# A nanobody against a DUF3489 domain

A tyrosine sits at the end of a helix in the target, a DUF3489 domain-containing protein from Rhodospirillales. It offers a partner both an aromatic face and a hydroxyl group, in a site built from helices and their adjoining loops.

Target sequence: MAKATKKTSTNKSAARPKPAQKAGKQPTKAHPDKKSAQVLQLLRRPQGATISELSIATTWQPHSVRGFLSGTVKKRYGLKLTGEVVDGTRHYRVPA

Starting nanobody: EVQLVESGGGLVQAGGSLRLSCVASGITGGLELMAWYRQPPGNERDWVATIYRDNINYADSVKGRFTVSRDNAKNTLYLQMNSLEPEDTATYYCWDPFRNIWGQGTLVTVSS

Co-folded model of the target and the binder:
Amino acid sequence: MAKATKKTSTNKSAARPKPAQKAGKQPTKAHPDKKSAQVLQLLRRPQGATISELSIATTWQPHSVRGFLSGTVKKRYGLKLTGEVVDGTRHYRVPA
Amino acid sequence: EVQLVESGGGLVQAGGSLRLSCVASGITGGLELMAWYRQPPGNERDWVATIYRDNINYADSVKGRFTVSRDNAKNTLYLQMNSLEPEDTATYYCWDPFRNIWGQGTLVTVSS
Repeated sequence: MAKATKKTSTNKSAARPKPAQKAGKQPTKAHPDKKSAQVLQLLRRPQGATISELSIATTWQPHSVRGFLSGTVKKRYGLKLTGEVVDGTRHYRVPA
Repeated sequence: EVQLVESGGGLVQAGGSLRLSCVASGITGGLELMAWYRQPPGNERDWVATIYRDNINYADSVKGRFTVSRDNAKNTLYLQMNSLEPEDTATYYCWDPFRNIWGQGTLVTVSS
């Protein structure tokens, strides 16, 4: 019978397996091209970028953005990530 | 305009060595961030190594076997691959992360 039973429930998010996976390791993805490059482009702007801006640009959660900055940008790429507080908000940058 | 062209791939027996080259044209400026990635057949691209100025980092799976170097006079990035294993079979790409420019890739096949 129906399975309709559920046809509806999980909608494909069957990807399901996405719970924390994204949470903690999204950036290690095998396909880092667009989002990683976009983060780097924003970080290279004279004003840098805030965690919120990076989160919006990538659609990653803020903690995933922070993990990418520390695990990939700083450790994997070896970049000097700096920050400056402007109006109470930290702006991160990678110098030219 | 910036272009990256990889070369040096080929067929090699397990235990063998290859040296890949990535020649960059149109790139100026002293220090650059460059990376090697590889894509095994039917799989996603995996990070292999990154060089930023004199700072080089490797994926755990290749540490001790692969060595990155650069010849600034020739704008060429190298990947020396030693002790190759069948699981190293992949298309290898170089990448300029700041500009998001990839090379076309060079195929490395390691036979057992």

All structures and binding effects described here are computed, and none has been tested by experiment. Residues are numbered sequentially along each chain, without an antibody numbering scheme.

In the starting complex, target Tyr77 meets binder Leu33, Thr50 and Trp95. Its neighbor, target Leu79, lies against binder Leu33, Tyr52 and Phe98. Each candidate is built from and compared with the current lead, initially this starting design.

## 1. Binder position 33

Changing leucine 33 to tryptophan is predicted to impair binding severely. Leu33, in CDR1, rests against target Tyr77 and Leu79, whereas the candidate has no reliable placement on the target. The indole may be too bulky for the space that leucine fills.

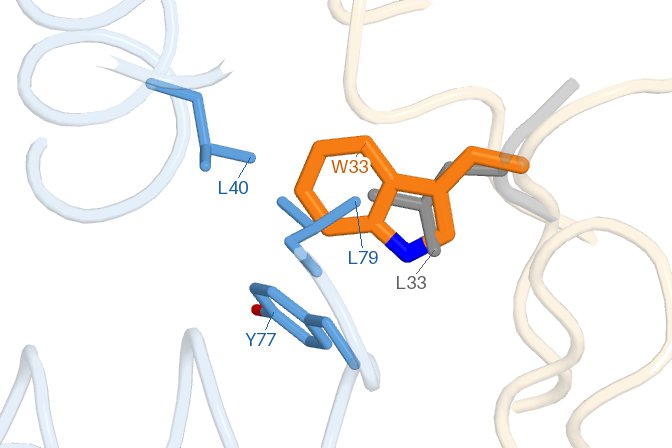
Leucine 33 to tryptophan near target Leu40, Tyr77 and Leu79, with the old side chain gray, the new one orange and target residues blue. Dashes in these pictures mark polar contacts in a single prediction; the text goes by what most predictions agree on, which may be fewer bonds.

## 2. Binder positions 33 and 53

With leucine 33 changed to isoleucine and arginine 53 to phenylalanine, the binder is predicted to bind far less readily. No convincing complex emerges. Isoleucine keeps leucine's size but branches nearer the backbone, which could spoil the fit against target Tyr77 and Leu79. Arg53, in CDR2, only grazes target Ala96, though its replacement may also contribute.

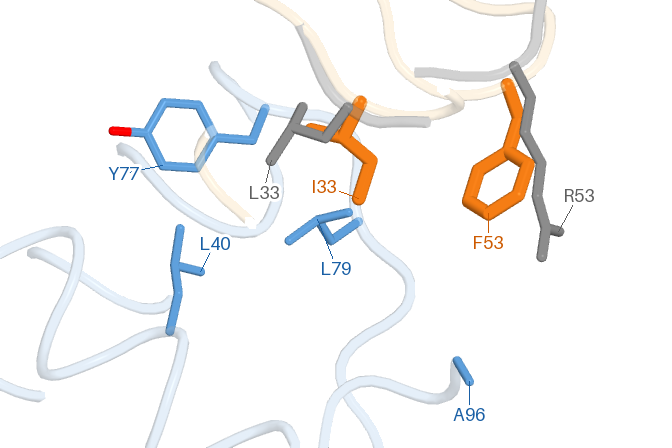
Leucine 33 to isoleucine and arginine 53 to phenylalanine, with target Leu40, Tyr77, Leu79 and Ala96.

## 3. Binder positions 55 and 97

Binding is evaluated for asparagine 55 to tyrosine with proline 97 to alanine, a pair predicted to help. In CDR2, Asn55 merely brushes target Gly78, while Tyr55 lies against Tyr77 and Gly78 and hydrogen-bonds to the Lys75 backbone. Position 97, in CDR3, remains peripheral. The binder shifts, and its framework Tyr37 gains a hydrogen bond to target Tyr77. The longer reach of Tyr55 is a plausible cause, although alanine may also relax CDR3. This candidate becomes the current lead.

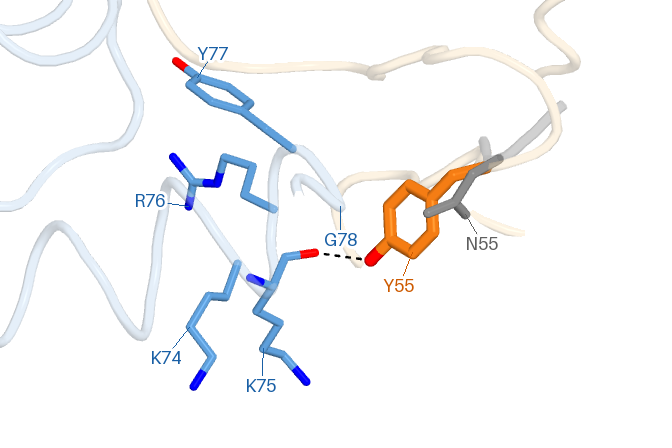
Asparagine 55 to tyrosine beside target Lys75, Arg76, Tyr77 and Gly78.

## 4. Binder positions 33 and 97

Changing leucine 33 to threonine and alanine 97 to serine is expected to weaken binding greatly. The model cannot settle on a binding mode. Both substitutions bring hydroxyls toward hydrophobic surface: target Tyr77 and Leu79 for the first, the fringe of Leu40 for the second. Either could be responsible, but every replacement of Leu33 has now accompanied a large predicted loss.

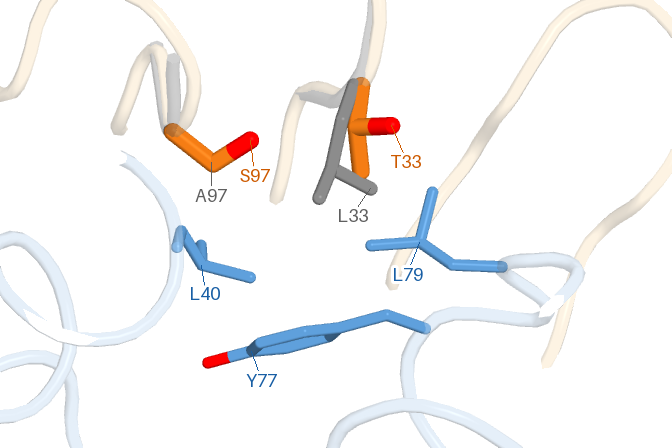
Leucine 33 to threonine and alanine 97 to serine, with target Leu40, Tyr77 and Leu79.

## 5. Binder positions 55 and 98

Carrying tyrosine 55 to leucine and phenylalanine 98 to tyrosine, the binder is expected to engage the target much less readily. Its position becomes uncertain. Leucine lacks the ring and hydroxyl that Tyr55 offers target Lys75, Tyr77 and Gly78. The CDR3 substitution adds a hydroxyl to a ring touching target Arg44 and Leu79. The two effects cannot be separated here.

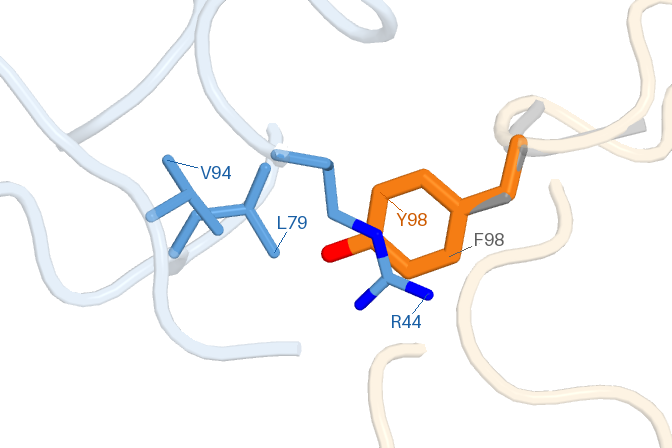
Phenylalanine 98 to tyrosine near target Arg44, Leu79 and Val94.

## 6. Binder positions 52 and 97

Evaluation of tyrosine 52 to tryptophan with alanine 97 to proline predicts weaker binding. Trp52, in CDR2, keeps the contact with target Leu79, and the restored proline skims target Ala37 and Leu40. However, the binder moves and its Trp95 leaves target Tyr77. Either the larger ring or the stiffer loop could cause that displacement.

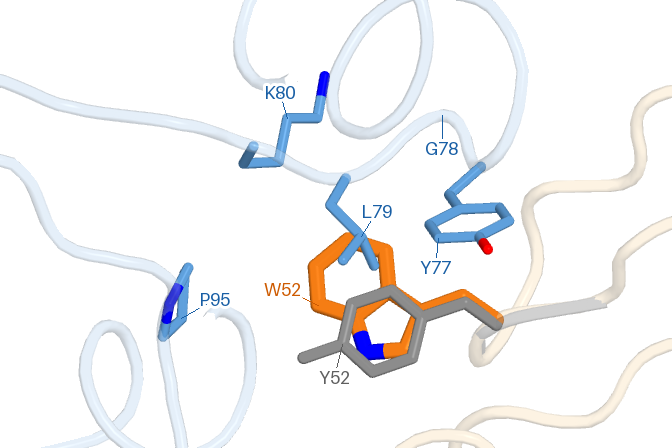
Tyrosine 52 to tryptophan beside target Tyr77, Gly78, Leu79 and Pro95.

## 7. Binder position 97

Changing alanine 97 to isoleucine is predicted to improve binding. Alanine hardly reaches target Leu40, but isoleucine settles against target Tyr77. As the complex adjusts, binder Asn57 gains a hydrogen bond to the target Arg76 backbone. Binder Tyr37 and Tyr55 lose their hydrogen bonds, and Leu33 parts from target Leu79. Hydrophobic cover for the tyrosine ring, with the new backbone bond, apparently outweighs these losses. The candidate becomes the current lead.

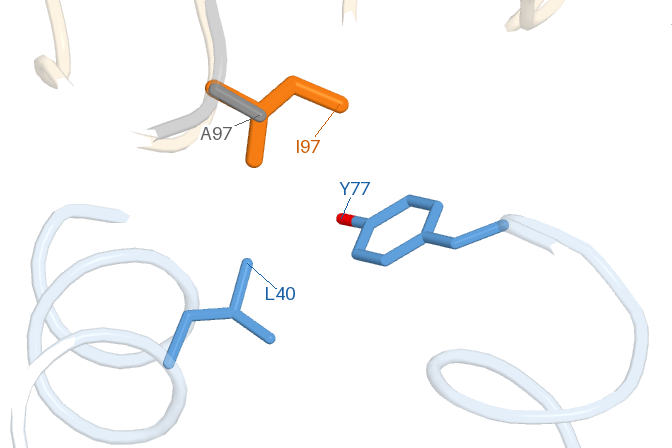
Alanine 97 to isoleucine, with target Leu40 and Tyr77.

## 8. Binder positions 52 and 97

After tyrosine 52 is changed to glutamine and isoleucine 97 to asparagine, predicted binding falls sharply. No dependable arrangement is found. Amides replace the side chains covering target Leu79 and Tyr77, and burying such polar groups without hydrogen-bond partners is generally costly. Either substitution might suffice.

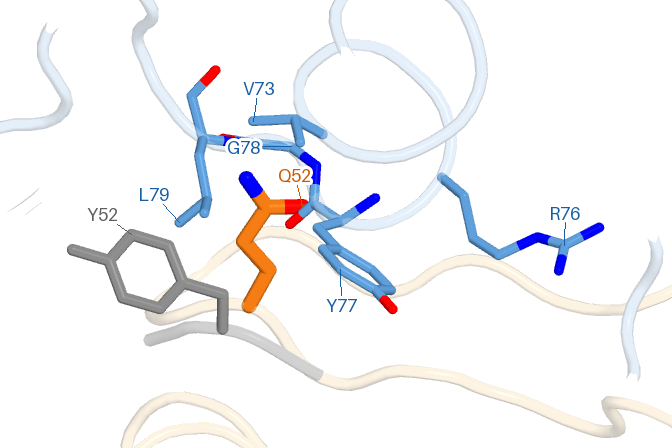
Tyrosine 52 to glutamine near target Arg76, Tyr77, Gly78 and Leu79.

## 9. Binder positions 98 and 100

Binding is evaluated for phenylalanine 98 to tyrosine with asparagine 100 to tyrosine, a pair predicted to help greatly. Tyr98 retains phenylalanine's contacts with target Leu40, Arg44 and Leu79. Further along CDR3, Asn100 touches only target Ala37, whereas Tyr100 spreads across Asp33, Lys34 and Ala37 and hydrogen-bonds to the backbone of Pro32 and Lys34.

The binder resettles, returning Leu33 to target Leu79 and bringing framework Tyr37 and Arg45 against target His31. The new contacts point toward Tyr100, though neither substitution is tested alone. Tyr98 is evidently tolerable in this setting, despite candidate 5. Both substitutions pass into the current lead.

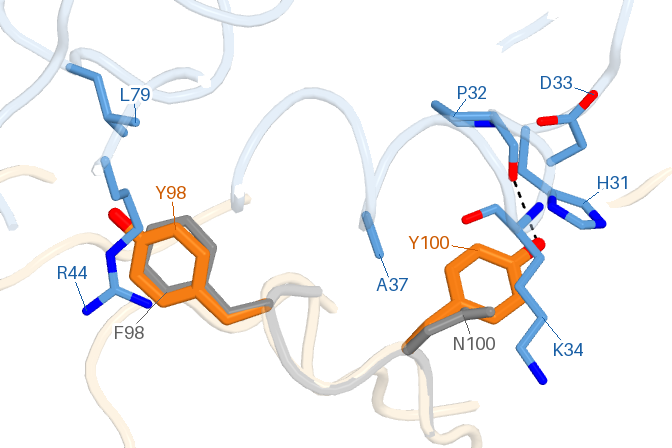
Phenylalanine 98 to tyrosine and asparagine 100 to tyrosine, with target His31, Pro32, Asp33, Lys34, Ala37, Arg44 and Leu79.

## 10. Binder positions 98 and 100

Changing tyrosine 98 to glutamine and tyrosine 100 to lysine is expected to damage binding badly. The candidate finds no well-defined seat. Flexible polar chains replace the flat rings that cover target Leu40 and Leu79 on one side and Ala37 on the other. The lysine may also be repelled by target Lys34.

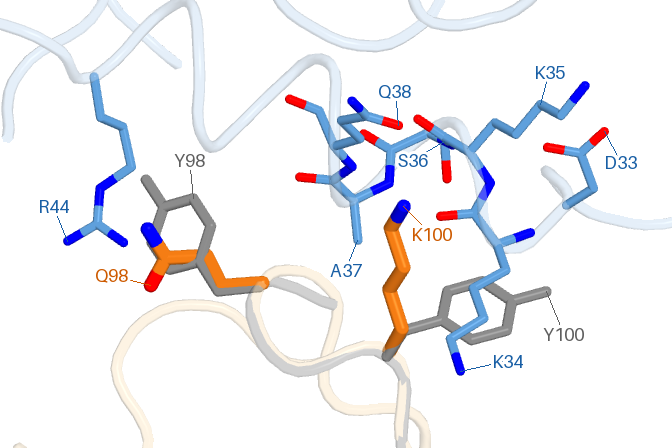
Tyrosine 98 to glutamine and tyrosine 100 to lysine, with target Asp33, Lys34, Ala37 and Arg44.

## 11. Binder positions 57 and 100

With asparagine 57 changed to glutamate and tyrosine 100 to phenylalanine, the binder is modeled as binding far less readily. The docking is unresolved. Asn57, in CDR2, hydrogen-bonds to the backbone of target Lys75 and Arg76, and a carboxylate cannot donate as an amide does. Phenylalanine likewise lacks the hydroxyl available for bonding at target Pro32 and Lys34. Either loss could matter.

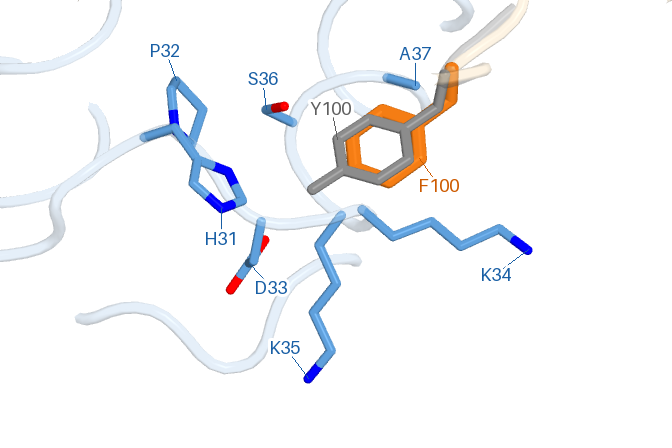
Tyrosine 100 to phenylalanine beside the target segment from His31 to Ala37.

## 12. Binder positions 55 and 58

Evaluation of tyrosine 55 to phenylalanine with tyrosine 58 to methionine predicts little change in binding. In the current lead, neither CDR2 tyrosine has a persistent target contact, and Met58 makes none either. Phe55 reaches target Tyr77 and Gly78, but binder Leu33 and Tyr98 lose target Leu79. Gain and loss may cancel, and the lead is unchanged.

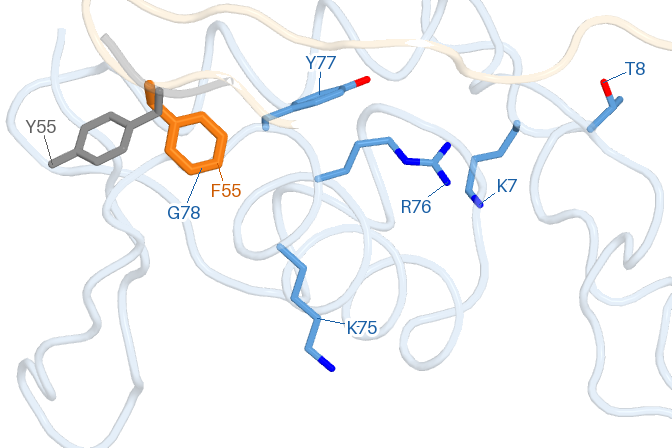
Tyrosine 55 to phenylalanine near target Lys75, Arg76, Tyr77 and Gly78.

## 13. Binder positions 54 and 55

Changing aspartate 54 to glutamate and tyrosine 55 to arginine makes no real difference to predicted binding. Neither acid holds onto the target. Arg55 touches target Gly78 and hydrogen-bonds to its backbone, while binder Asn57 loses its bond to target Lys75. One backbone bond seems to be traded for another, and the lead stands.

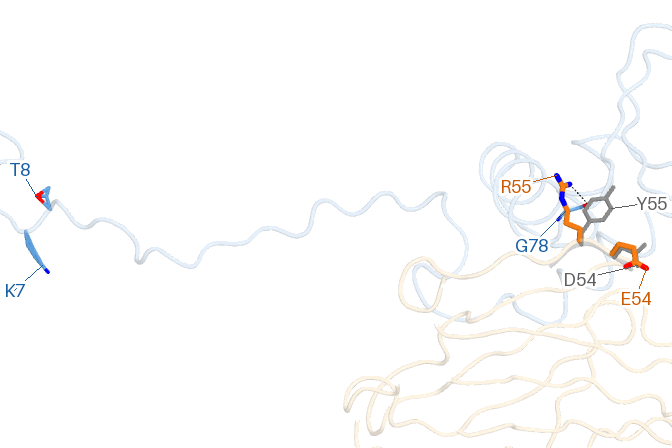
Aspartate 54 to glutamate and tyrosine 55 to arginine, with target Lys7, Thr8 and Gly78.

## 14. Binder positions 97 and 98

Bearing isoleucine 97 to tyrosine and tyrosine 98 to phenylalanine, the binder is predicted to bind much less readily. Tyr97 keeps target Tyr77 and adds Pro32 and Leu40. Phe98 gives up target Leu79 but forms a backbone hydrogen bond with Gln41. In the shifted complex, binder Glu32 forms a salt bridge with target Arg44 and binder Tyr52 bonds to the target Pro95 backbone, while Tyr100 loses its bond to target Pro32. The larger residue at 97 may push CDR3 out of register, at a cost these additions do not repay.

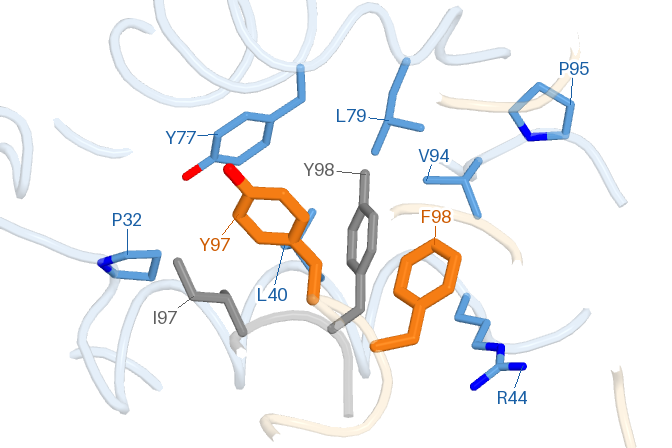
Isoleucine 97 to tyrosine and tyrosine 98 to phenylalanine, with target Pro32, Leu40, Arg44, Tyr77 and Leu79.

## 15. Binder positions 53 and 56

Binding is evaluated for arginine 53 to isoleucine with isoleucine 56 to serine, a pair predicted to hurt considerably. Arg53 only skirts target Pro95 and Ala96, and neither Ile56 nor the replacements hold a lasting contact. Binder Tyr98 leaves target Leu79, while binder Glu32 again pairs with target Arg44. These modest changes do not explain so large a decline.

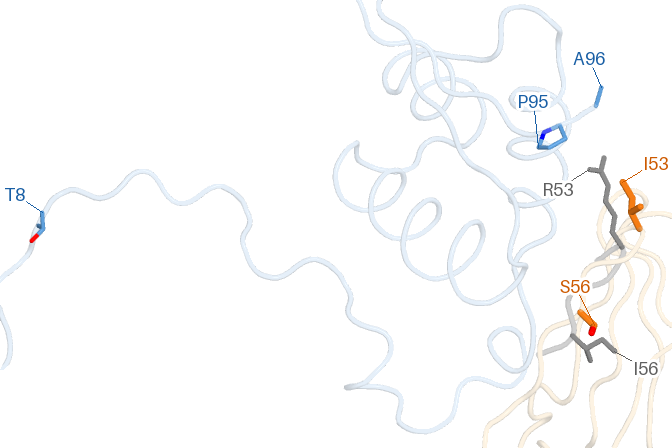
Arginine 53 to isoleucine and isoleucine 56 to serine, with target Thr8, Pro95 and Ala96.

## 16. Binder positions 32 and 100

Changing glutamate 32 to aspartate and tyrosine 100 to asparagine is predicted to impair binding markedly. The shorter CDR1 acid loses a faint contact with target Arg44. Asn100 retains only target Ala37, without the tyrosine's backbone bonds. The binder slides, moving Trp95 and Trp102 onto target Asp33, while Leu33 loses target Leu79 and Tyr37 loses target His31. This resembles a reversal of candidate 9, although Asp32 may contribute.

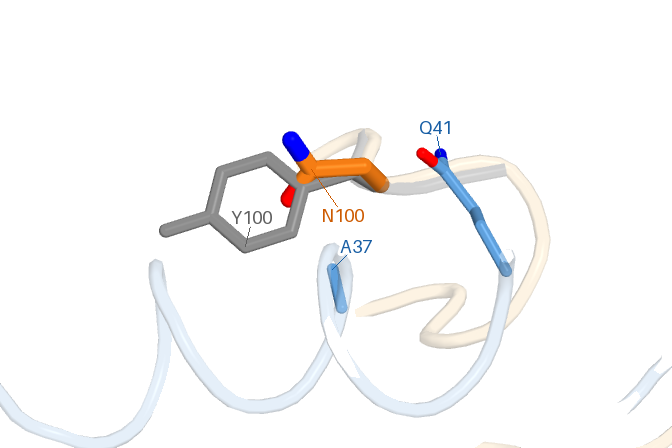
Tyrosine 100 to asparagine near target Ala37 and Gln41.

## 17. Binder position 52

With tyrosine 52 changed to valine, the binder is expected to bind far less readily. No trustworthy complex is obtained. Valine is hydrophobic but presumably too short to cover target Leu79 as the ring does. This fits the earlier candidates, in which tryptophan keeps that contact and glutamine accompanies loss of a defined interface.

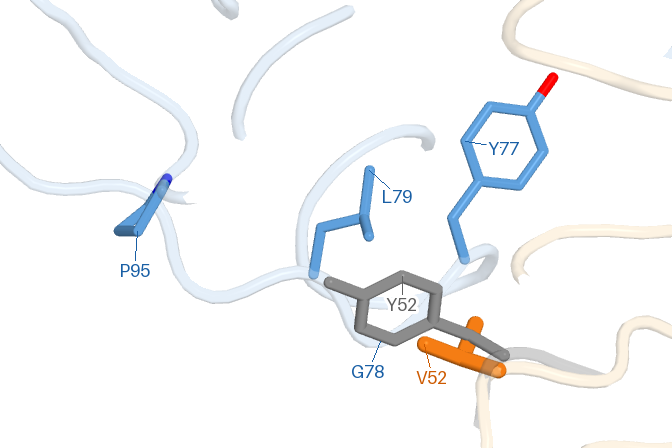
Tyrosine 52 to valine beside target Tyr77, Gly78, Leu79 and Pro95.

## What the target asks of a binder

Candidate 9 is the best design overall, with a confidently modeled interface and far better predicted binding than the start. It differs from the starting nanobody by Tyr55, Ile97, Tyr98 and Tyr100.

Its sequence: EVQLVESGGGLVQAGGSLRLSCVASGITGGLELMAWYRQPPGNERDWVATIYRDYINYADSVKGRFTVSRDNAKNTLYLQMNSLEPEDTATYYCWDIYRYIWGQGTLVTVSS

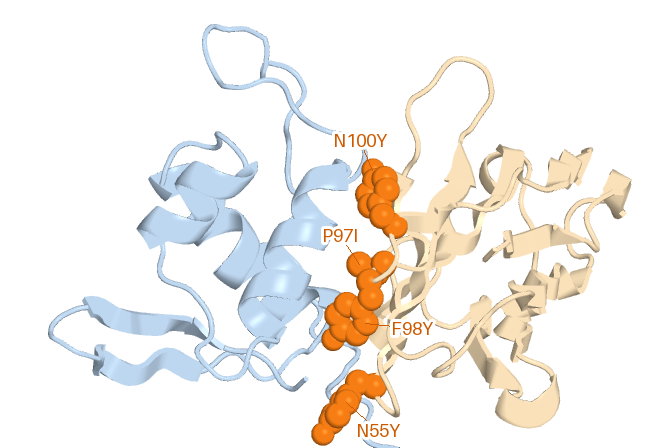
The final complex, with the target pale blue, the binder pale orange and side chains that differ from the start as orange spheres.

The predictions favor closely fitted hydrophobic cover for target Tyr77 and Leu79. On the binder, this means leucine at 33, tyrosine at 52, a medium aliphatic residue such as isoleucine at 97, and an aromatic ring at 98 that also spans target Leu40 and Arg44.

Around this core, they favor neutral hydrogen bonding to the target backbone, from binder Asn57 to Lys75 and Arg76 and from binder Tyr100 to Pro32 and Lys34, though the evidence comes from paired substitutions. The framework adds contacts with target His31 and Arg76. Binder positions 54, 55 and 58 appear tolerant in the best design.

The models discourage enlarging Leu33, shrinking Tyr52, placing small or flexible polar residues in the core, and giving up the ring or hydroxyl of Tyr100. They also caution against assuming that peripheral positions such as 53 and 56 are free to change. Added contacts, even a salt bridge to target Arg44, bring no predicted gain in the candidates where the binder's ring at 98 leaves target Leu79.